Interviewer: The target is a DUF982 domain-containing protein from the Rhizobium/Agrobacterium group: MTDEKPWKRPLTIAIGSVKYVVKSARDAAWLLADKWPVLTGDAFVRALKACAAVMEGKRGGGHARQALIAAARDANLQIEG

The starting binder is a nanobody: QVQLVESGGGLVQAGGSLRLSCAVSGRTFDILDLGWFRQAPGKEREFVATIVVIVNLPLYADSVKGRFTISRDTAKNMVFLQMNSLKIEDTALYYCAVRVFSSTTQISNPANYNYWGQGTQVTVSS

Here is the predicted structure of the unmutated complex.
């Protein structure tokens, strides 16, 4: 079907004063595209690519989760989960 | 430096389908995002769908997810919006838009889109 299956371990990422709960590659893609503090950088682009690959059925959901964690660390964002 | 021409709008019954097209010309290699917005009478322009070009990733507003599909034919410089299961609430002027730069990510914010088409009307009747 699609990439809407929730991750077993959601992430919470703080951007500004808002905490976002990310449950899937789709949630991750939306957070990166709409809320992220930077528009460039290798980790940011790799996270978007990972989300796209998962949503296309080419990779497992953990791939996007791991890439999102890396992008959040690169952007100096607080991560919980 | 980017020109956009929408087509494919019209009158359609609720439950029906319609396919919008957007011809994109000019300096297309700098495009970050290609998408669709819509504006109903008396309402603000709202986000419908976009493609994040670098990763070919489609994103949708919740109100259209599962009913609309955005796609791109890069060889023909075309963007499409396939609209299925149309509702009266989908009645609006639909705009094709591109973002070529931005200081923010806010992909759903129309203020971040640099070039706009003139719009094509979609009217859904009961």

With residues numbered sequentially along each chain, where do the two meet?

Designer: On a mostly helical surface of the target. The binder's CDR2 residues Ile54, Val55 and Leu57 cover the target's Val45, Leu48, Lys49, Ala52 and Met55. In CDR3, Thr105, Ile107 and Ser108 reach the target's Ala33 and Asp34, plus Trp36 and Leu39 in a loop. The target's Trp30 meets the binder's Phe47, Leu59 and Ser108. All structures and binding effects here are computed, not measured.

Interviewer: Rank S103T against the parent sequence, meaning the best design so far. Which is predicted to bind more strongly?

Designer: Neither; they look equivalent. Serine and threonine at this CDR3 position both just graze the target's Leu39, so the extra methyl group seems to have little to do. Ser103 stays.

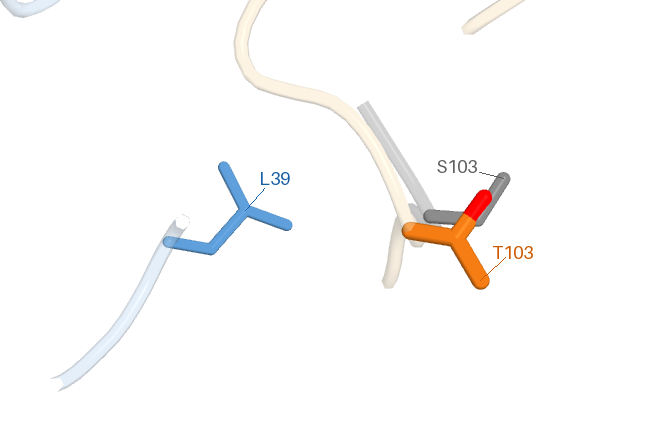
S103T beside the target's Leu39, with the old side chain gray, the new one orange and target residues blue. These views use one predicted model apiece and draw its polar contacts as dashes; the text counts only contacts that most of the models share.

Interviewer: Is V52L an improvement or a regression?

Designer: Neither; it is predicted to perform on par. In CDR2, Val52 hardly reaches the target's Ala33 and Leu48, whereas the longer leucine rests against both. The binder's Ile107 also picks up the target's Trp30. The added contact brings no clear gain, and the parent sequence stands.

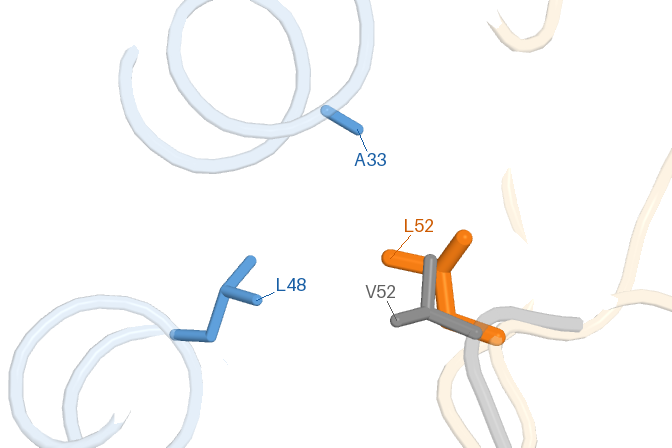
V52L with the target's Ala33 and Leu48.

Interviewer: Will the target be bound less tightly after L57D?

Designer: Yes, far less tightly, by prediction. Leu57 in CDR2 lies against the target's Ala52 and Met55, and the variant has no reliable placement. In this arrangement, aspartate probably brings a charge to a nonpolar patch with nothing to repay the loss of its surrounding water.

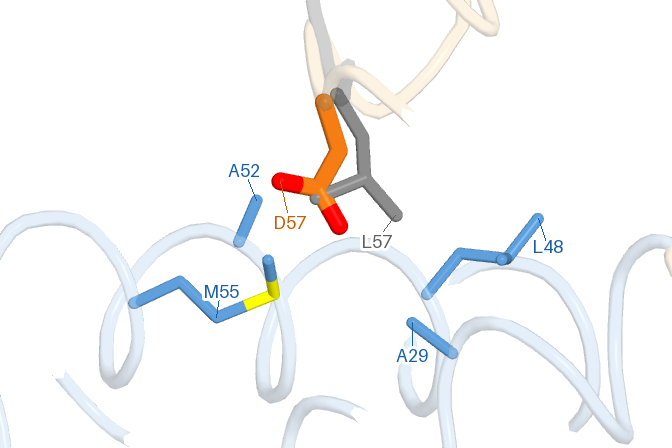
L57D laid onto the parent's pose, with the target's Ala29, Leu48, Ala52 and Met55.

Interviewer: Would I107K strengthen the binder's grip?

Designer: No, the predicted grip is much weaker. Ile107 in CDR3 sits against the target's Ala33 and Asp34, and its backbone hydrogen-bonds to Asp34. Lysine might seem a natural partner for that acid, but no dependable complex emerges. A compact nonpolar side chain may fit better than a long charged one.

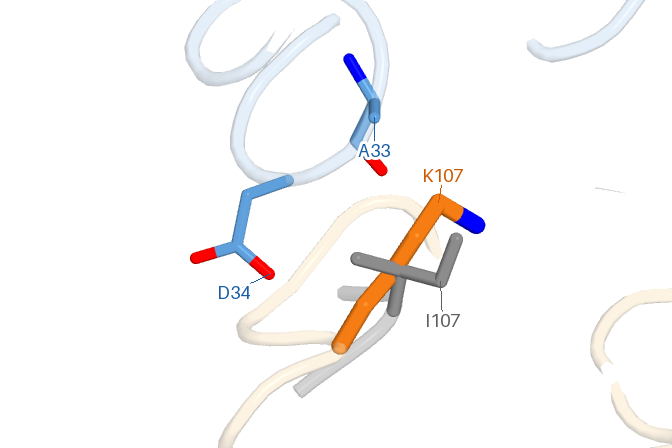
I107K with the target's Ala33 and Asp34.

Interviewer: Which ranks higher, L57Y or the parent sequence?

Designer: The parent is predicted to bind far more strongly. Leucine's contacts with the target's Ala52 and Met55 give way to an uncertain pose. Tyrosine is largely hydrophobic too, so its bulk and rigid ring may be the difficulty.

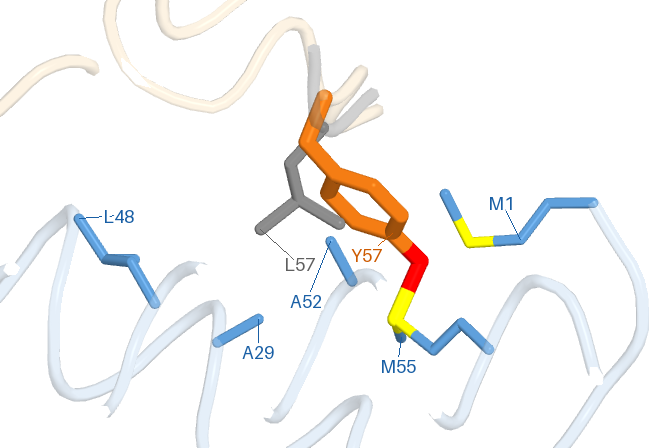
L57Y with the target's Met1, Ala29, Leu48, Ala52 and Met55.

Interviewer: Is Q106G a step forward or back?

Designer: A predicted step forward, and it joins the parent sequence. Gln106 in CDR3 only brushes the target's Ala33 and Asp34, while glycine forms backbone-to-backbone hydrogen bonds with both. The binder's Thr105 gains contact with the target's Ala33 and Phe44, and framework Lys65 forms a salt bridge with the target's Asp3. Glycine's small size and flexibility plausibly let the loop settle closer.

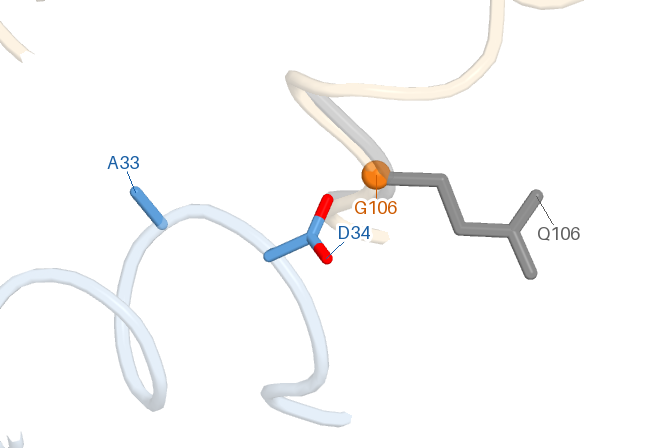
Q106G with the target's Ala33 and Asp34.

Interviewer: Does the target bind less tightly with V52L, L57D and I107V together?

Designer: No, more tightly in the prediction, and all three are carried forward. The pose shifts. Where Val52 made only glancing contact, Leu52 meets the target's Ala29, Trp30 and Ala33. Asp57 gives up leucine's contact with the target's Ala52 but keeps Met55, adding a salt bridge to Arg26 and a hydrogen bond to Trp30. Val107 keeps the target's Trp30 and Asp34 but lets go of Ala33. The binder's Thr50 replaces Phe47 against Trp30, and Ile54 moves from the target's Val45 to Leu48 and Lys49.

The new pose gives aspartate polar partners, which may explain why it fares so differently from L57D alone. Still, no single mutation can take the credit, and the background now includes Gly106.

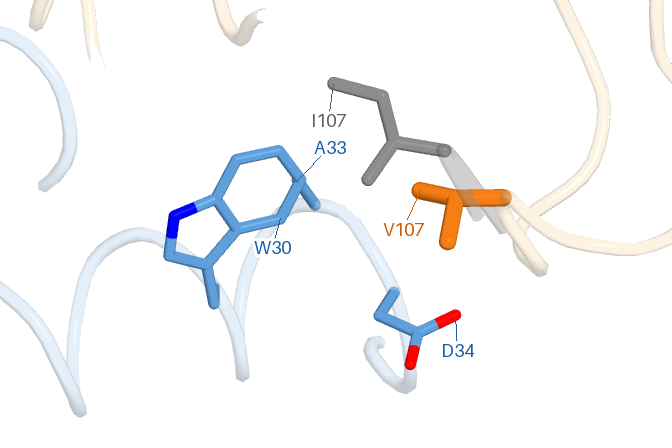
I107V with the target's Trp30, Ala33 and Asp34.

Interviewer: Would I54E tighten the hold?

Designer: No, it is expected to loosen it greatly. Ile54 in CDR2 leans on the target's Leu48 and Lys49, and with glutamate the binder finds no convincing position. Any attraction to the lysine apparently cannot make up for the lost hydrophobic contact.

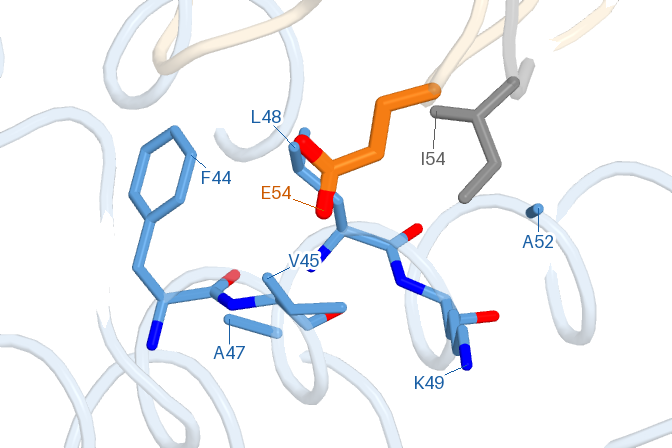
I54E laid onto the parent's pose, with the target's Phe44, Val45, Leu48, Lys49 and Ala52.

Interviewer: How does D57A rank against the parent sequence?

Designer: Far below it in predicted binding. Alanine loses the salt bridge to the target's Arg26, the hydrogen bond to Trp30 and the contact with Met55, and merely skims Ala52. The pose shifts, with the binder's Phe47 returning to the target's Trp30 as Thr50 and Leu52 leave it. This single mutation suggests that Asp57 anchors the parent's arrangement.

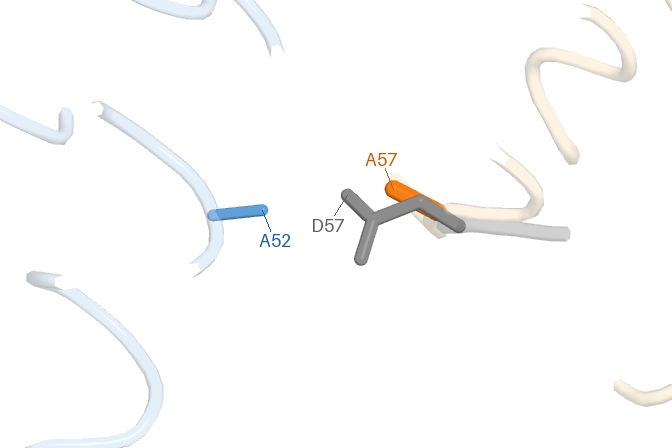
D57A near the target's Ala52, with the old binder laid onto the new pose.

Interviewer: Is the variant with L32F, I54L and L59I an improvement or a regression?

Designer: A large predicted regression. In the parent, CDR1's Leu32 lightly touches the target's Leu39 and Leu48, Ile54 meets Leu48 and Lys49, and CDR2's Leu59 lies on Trp30. The variant cannot be placed with confidence. Every replacement is hydrophobic, so shape may matter, but I cannot single out one mutation.

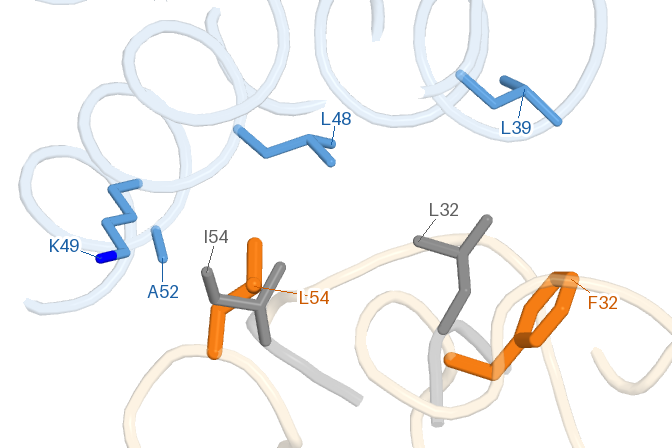
I54L and L32F with the target's Leu39, Leu48, Lys49 and Ala52.

Interviewer: Will binding be looser after L52N, I54L and T105Q?

Designer: Yes, much looser as modelled, with no trustworthy pose. Asparagine puts a polar group where Leu52 meets the target's Ala29, Trp30 and Ala33. Glutamine lengthens the side chain where Thr105 hydrogen-bonds to the backbone of the target's Asp34, Lys35 and Trp36. Either could hurt, as could I54L, which appears again without being isolated.

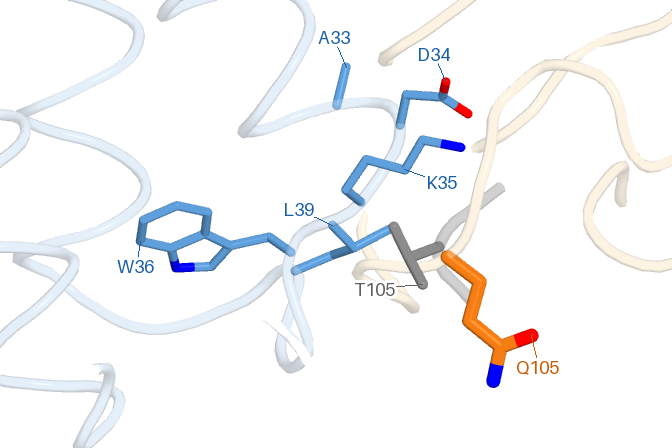
T105Q laid onto the parent's pose, with the target's Ala33, Asp34, Lys35, Trp36 and Leu39.

Interviewer: Would L59I, T104V and T105V strengthen the grip?

Designer: No, the predicted grip weakens. Ile59 still meets the target's Trp30, and position 104 in CDR3 stays marginal to the target's Leu39. Val105 keeps threonine's contacts with the target's Lys35, Trp36 and Leu39 and adds Pro37, but the hydrogen bonds disappear. Valine has nearly the same shape without the hydroxyl, making that loss the likeliest cause, though the other mutations may contribute.

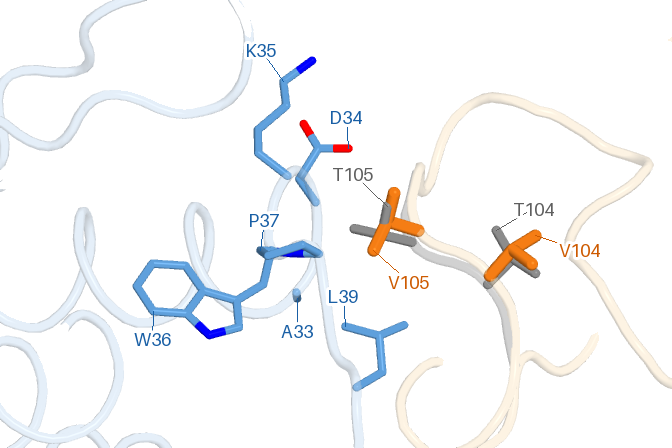
T105V and T104V with the target's Asp34, Lys35, Trp36, Pro37 and Leu39.

Interviewer: Between I51Q and the parent sequence, which binds more strongly?

Designer: The parent, by a wide predicted margin. Ile51 in CDR2 has only slight contact with the target's Trp30, yet the variant's pose is unresolved. The contacts do not explain this. Position 51 usually faces a nanobody's core, so glutamine might disturb the loop's support.

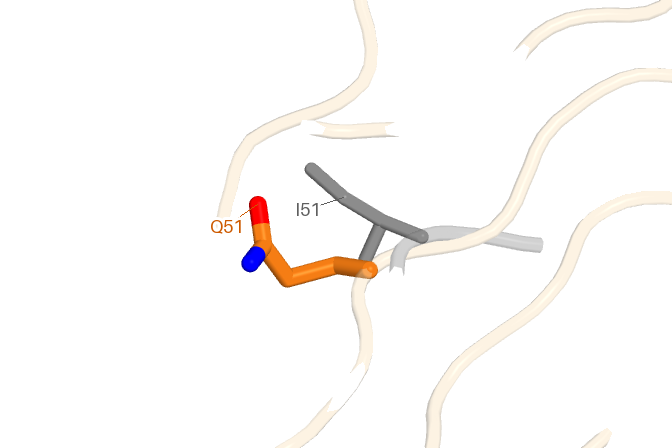
I51Q, with no target residue close enough to draw.

Interviewer: Is D30N a gain or a loss?

Designer: A predicted gain, and it enters the parent sequence. Neither aspartate nor asparagine at this CDR1 position makes lasting contact with the target. However, the binder's Ser102 gains a backbone-to-backbone hydrogen bond with the target's Leu39. Removing the charge may help CDR3 settle, but any such effect is indirect.

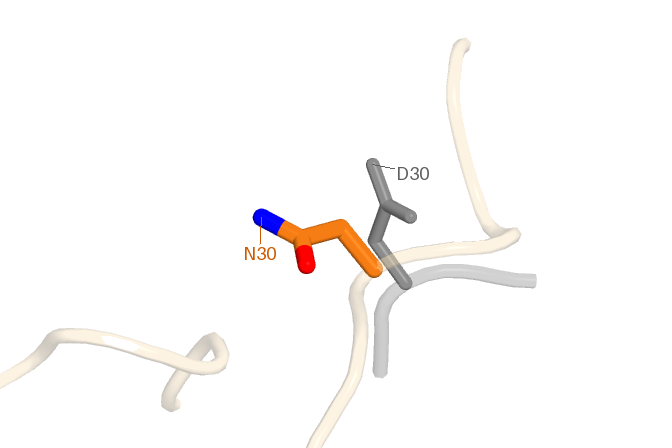
D30N, with no target residue close enough to draw.

Interviewer: Will the target be held less tightly after S102V?

Designer: Yes, far less tightly in the model. The backbone hydrogen bond from this CDR3 position to the target's Leu39 is lost, leaving valine in faint contact with Thr40. A branched side chain can restrict the backbone, which may be why the bond no longer forms.

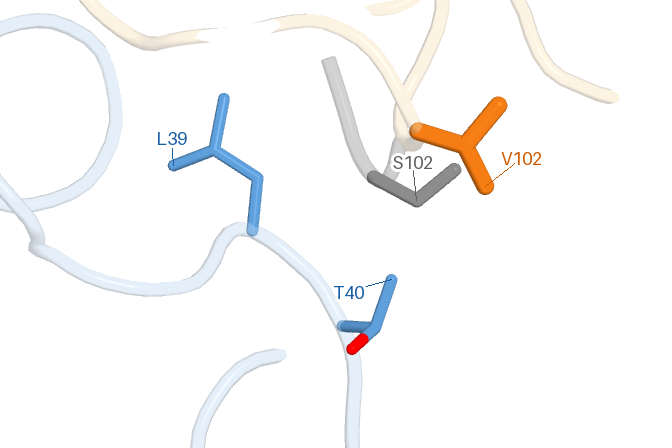
S102V with the target's Leu39 and Thr40.

Interviewer: Would L52I improve the hold?

Designer: No, the computed hold is much weaker. Isoleucine keeps the target's Trp30 and Ala33 but loses leucine's contact with Ala29. The two are isomers, so branching next to the backbone seems a poor fit for the current pose, although valine served in the earlier one.

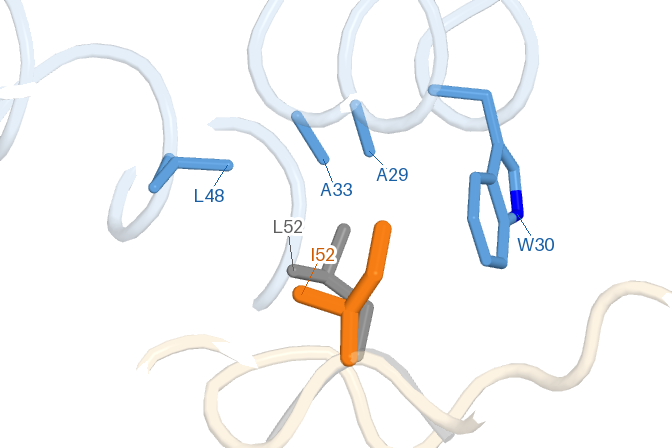
L52I with the target's Ala29, Trp30, Ala33 and Leu48.

Interviewer: Rank I51V against the parent sequence.

Designer: They look equivalent in the prediction, so Ile51 stays. Valine drops the faint contact with the target's Trp30 at no apparent cost. Set beside I51Q, this suggests the position needs hydrophobic character more than contact with the target.

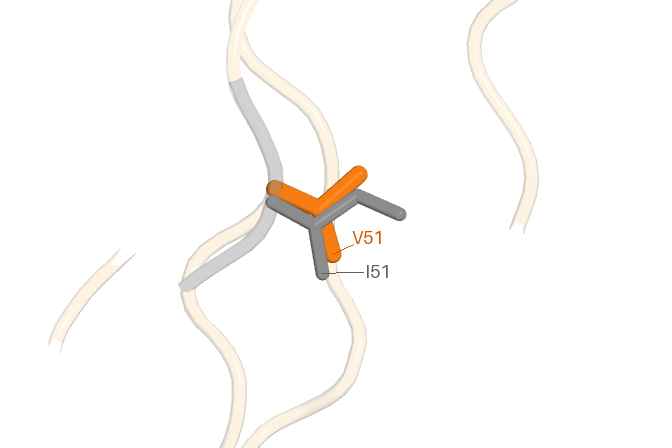
I51V, with no target residue close enough to draw.

Interviewer: Is S108A better or worse?

Designer: Neither; predicted binding is on par, and Ser108 stays. This CDR3 serine hydrogen-bonded to the target's Asp34 at the start, but only grazes it in the current parent. Alanine makes no steady contact, and there seems little to lose.

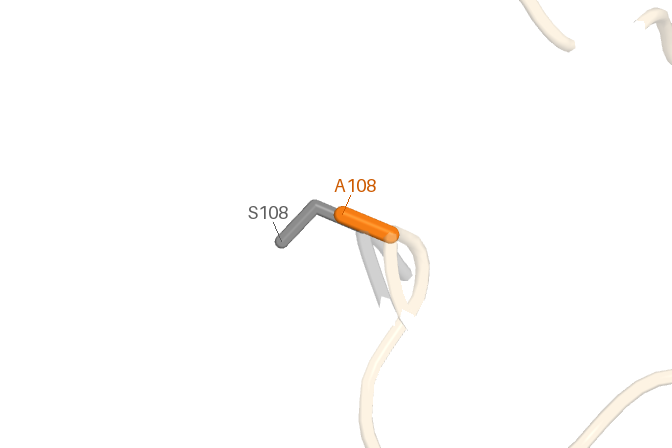
S108A, with no target residue close enough to draw.

Interviewer: Which design comes out best overall?

Designer: The one carrying D30N, V52L, L57D, Q106G and I107V. It is predicted to bind far better than the start, with a confidently modelled interface.

Its sequence is: QVQLVESGGGLVQAGGSLRLSCAVSGRTFNILDLGWFRQAPGKEREFVATILVIVNDPLYADSVKGRFTISRDTAKNMVFLQMNSLKIEDTALYYCAVRVFSSTTGVSNPANYNYWGQGTQVTVSS

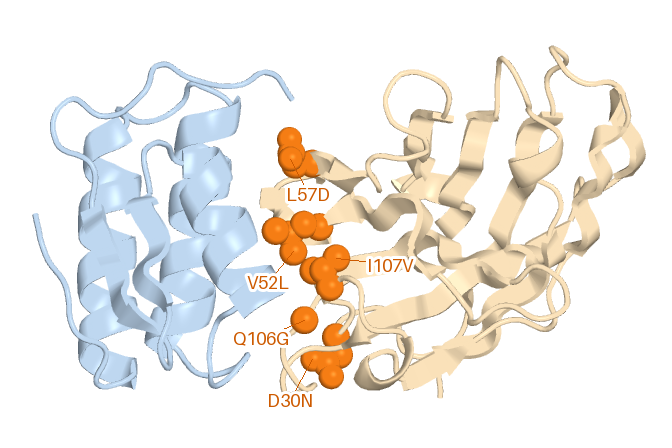
The final complex, with the target pale blue, the binder pale orange and the side chains that differ from the start as orange spheres.

Interviewer: So what does this target want from a binder?

Designer: The predictions favor well-fitted nonpolar side chains against its helices. The binder's Thr50, Leu52, Leu59 and Val107 surround the target's Trp30, with leucine clearly preferred to isoleucine at 52. Ile54 covers the target's Leu48 and Lys49, while Val55 reaches Ala29, Cys51, Ala52 and Met55. Aspartate is favored at binder position 57, provided the pose lets it pair with the target's Arg26 and Trp30.

In CDR3, they favor small residues that hydrogen-bond to the target's backbone: Ser102 to Leu39, Gly106 to Asp34, and Thr105, probably through its hydroxyl, to Asp34, Lys35 and Trp36. Away from the interface, they prefer asparagine to aspartate at binder position 30 and a hydrophobic residue at 51. Positions 103 and 108 tolerate the small changes tried.

They argue against glutamate at 54, valine at 102 and alanine at 57 in the final arrangement, and against lysine at 107 and tyrosine at 57 in the starting one. An opposite charge nearby on the target appears to help only when the pose brings the partners together.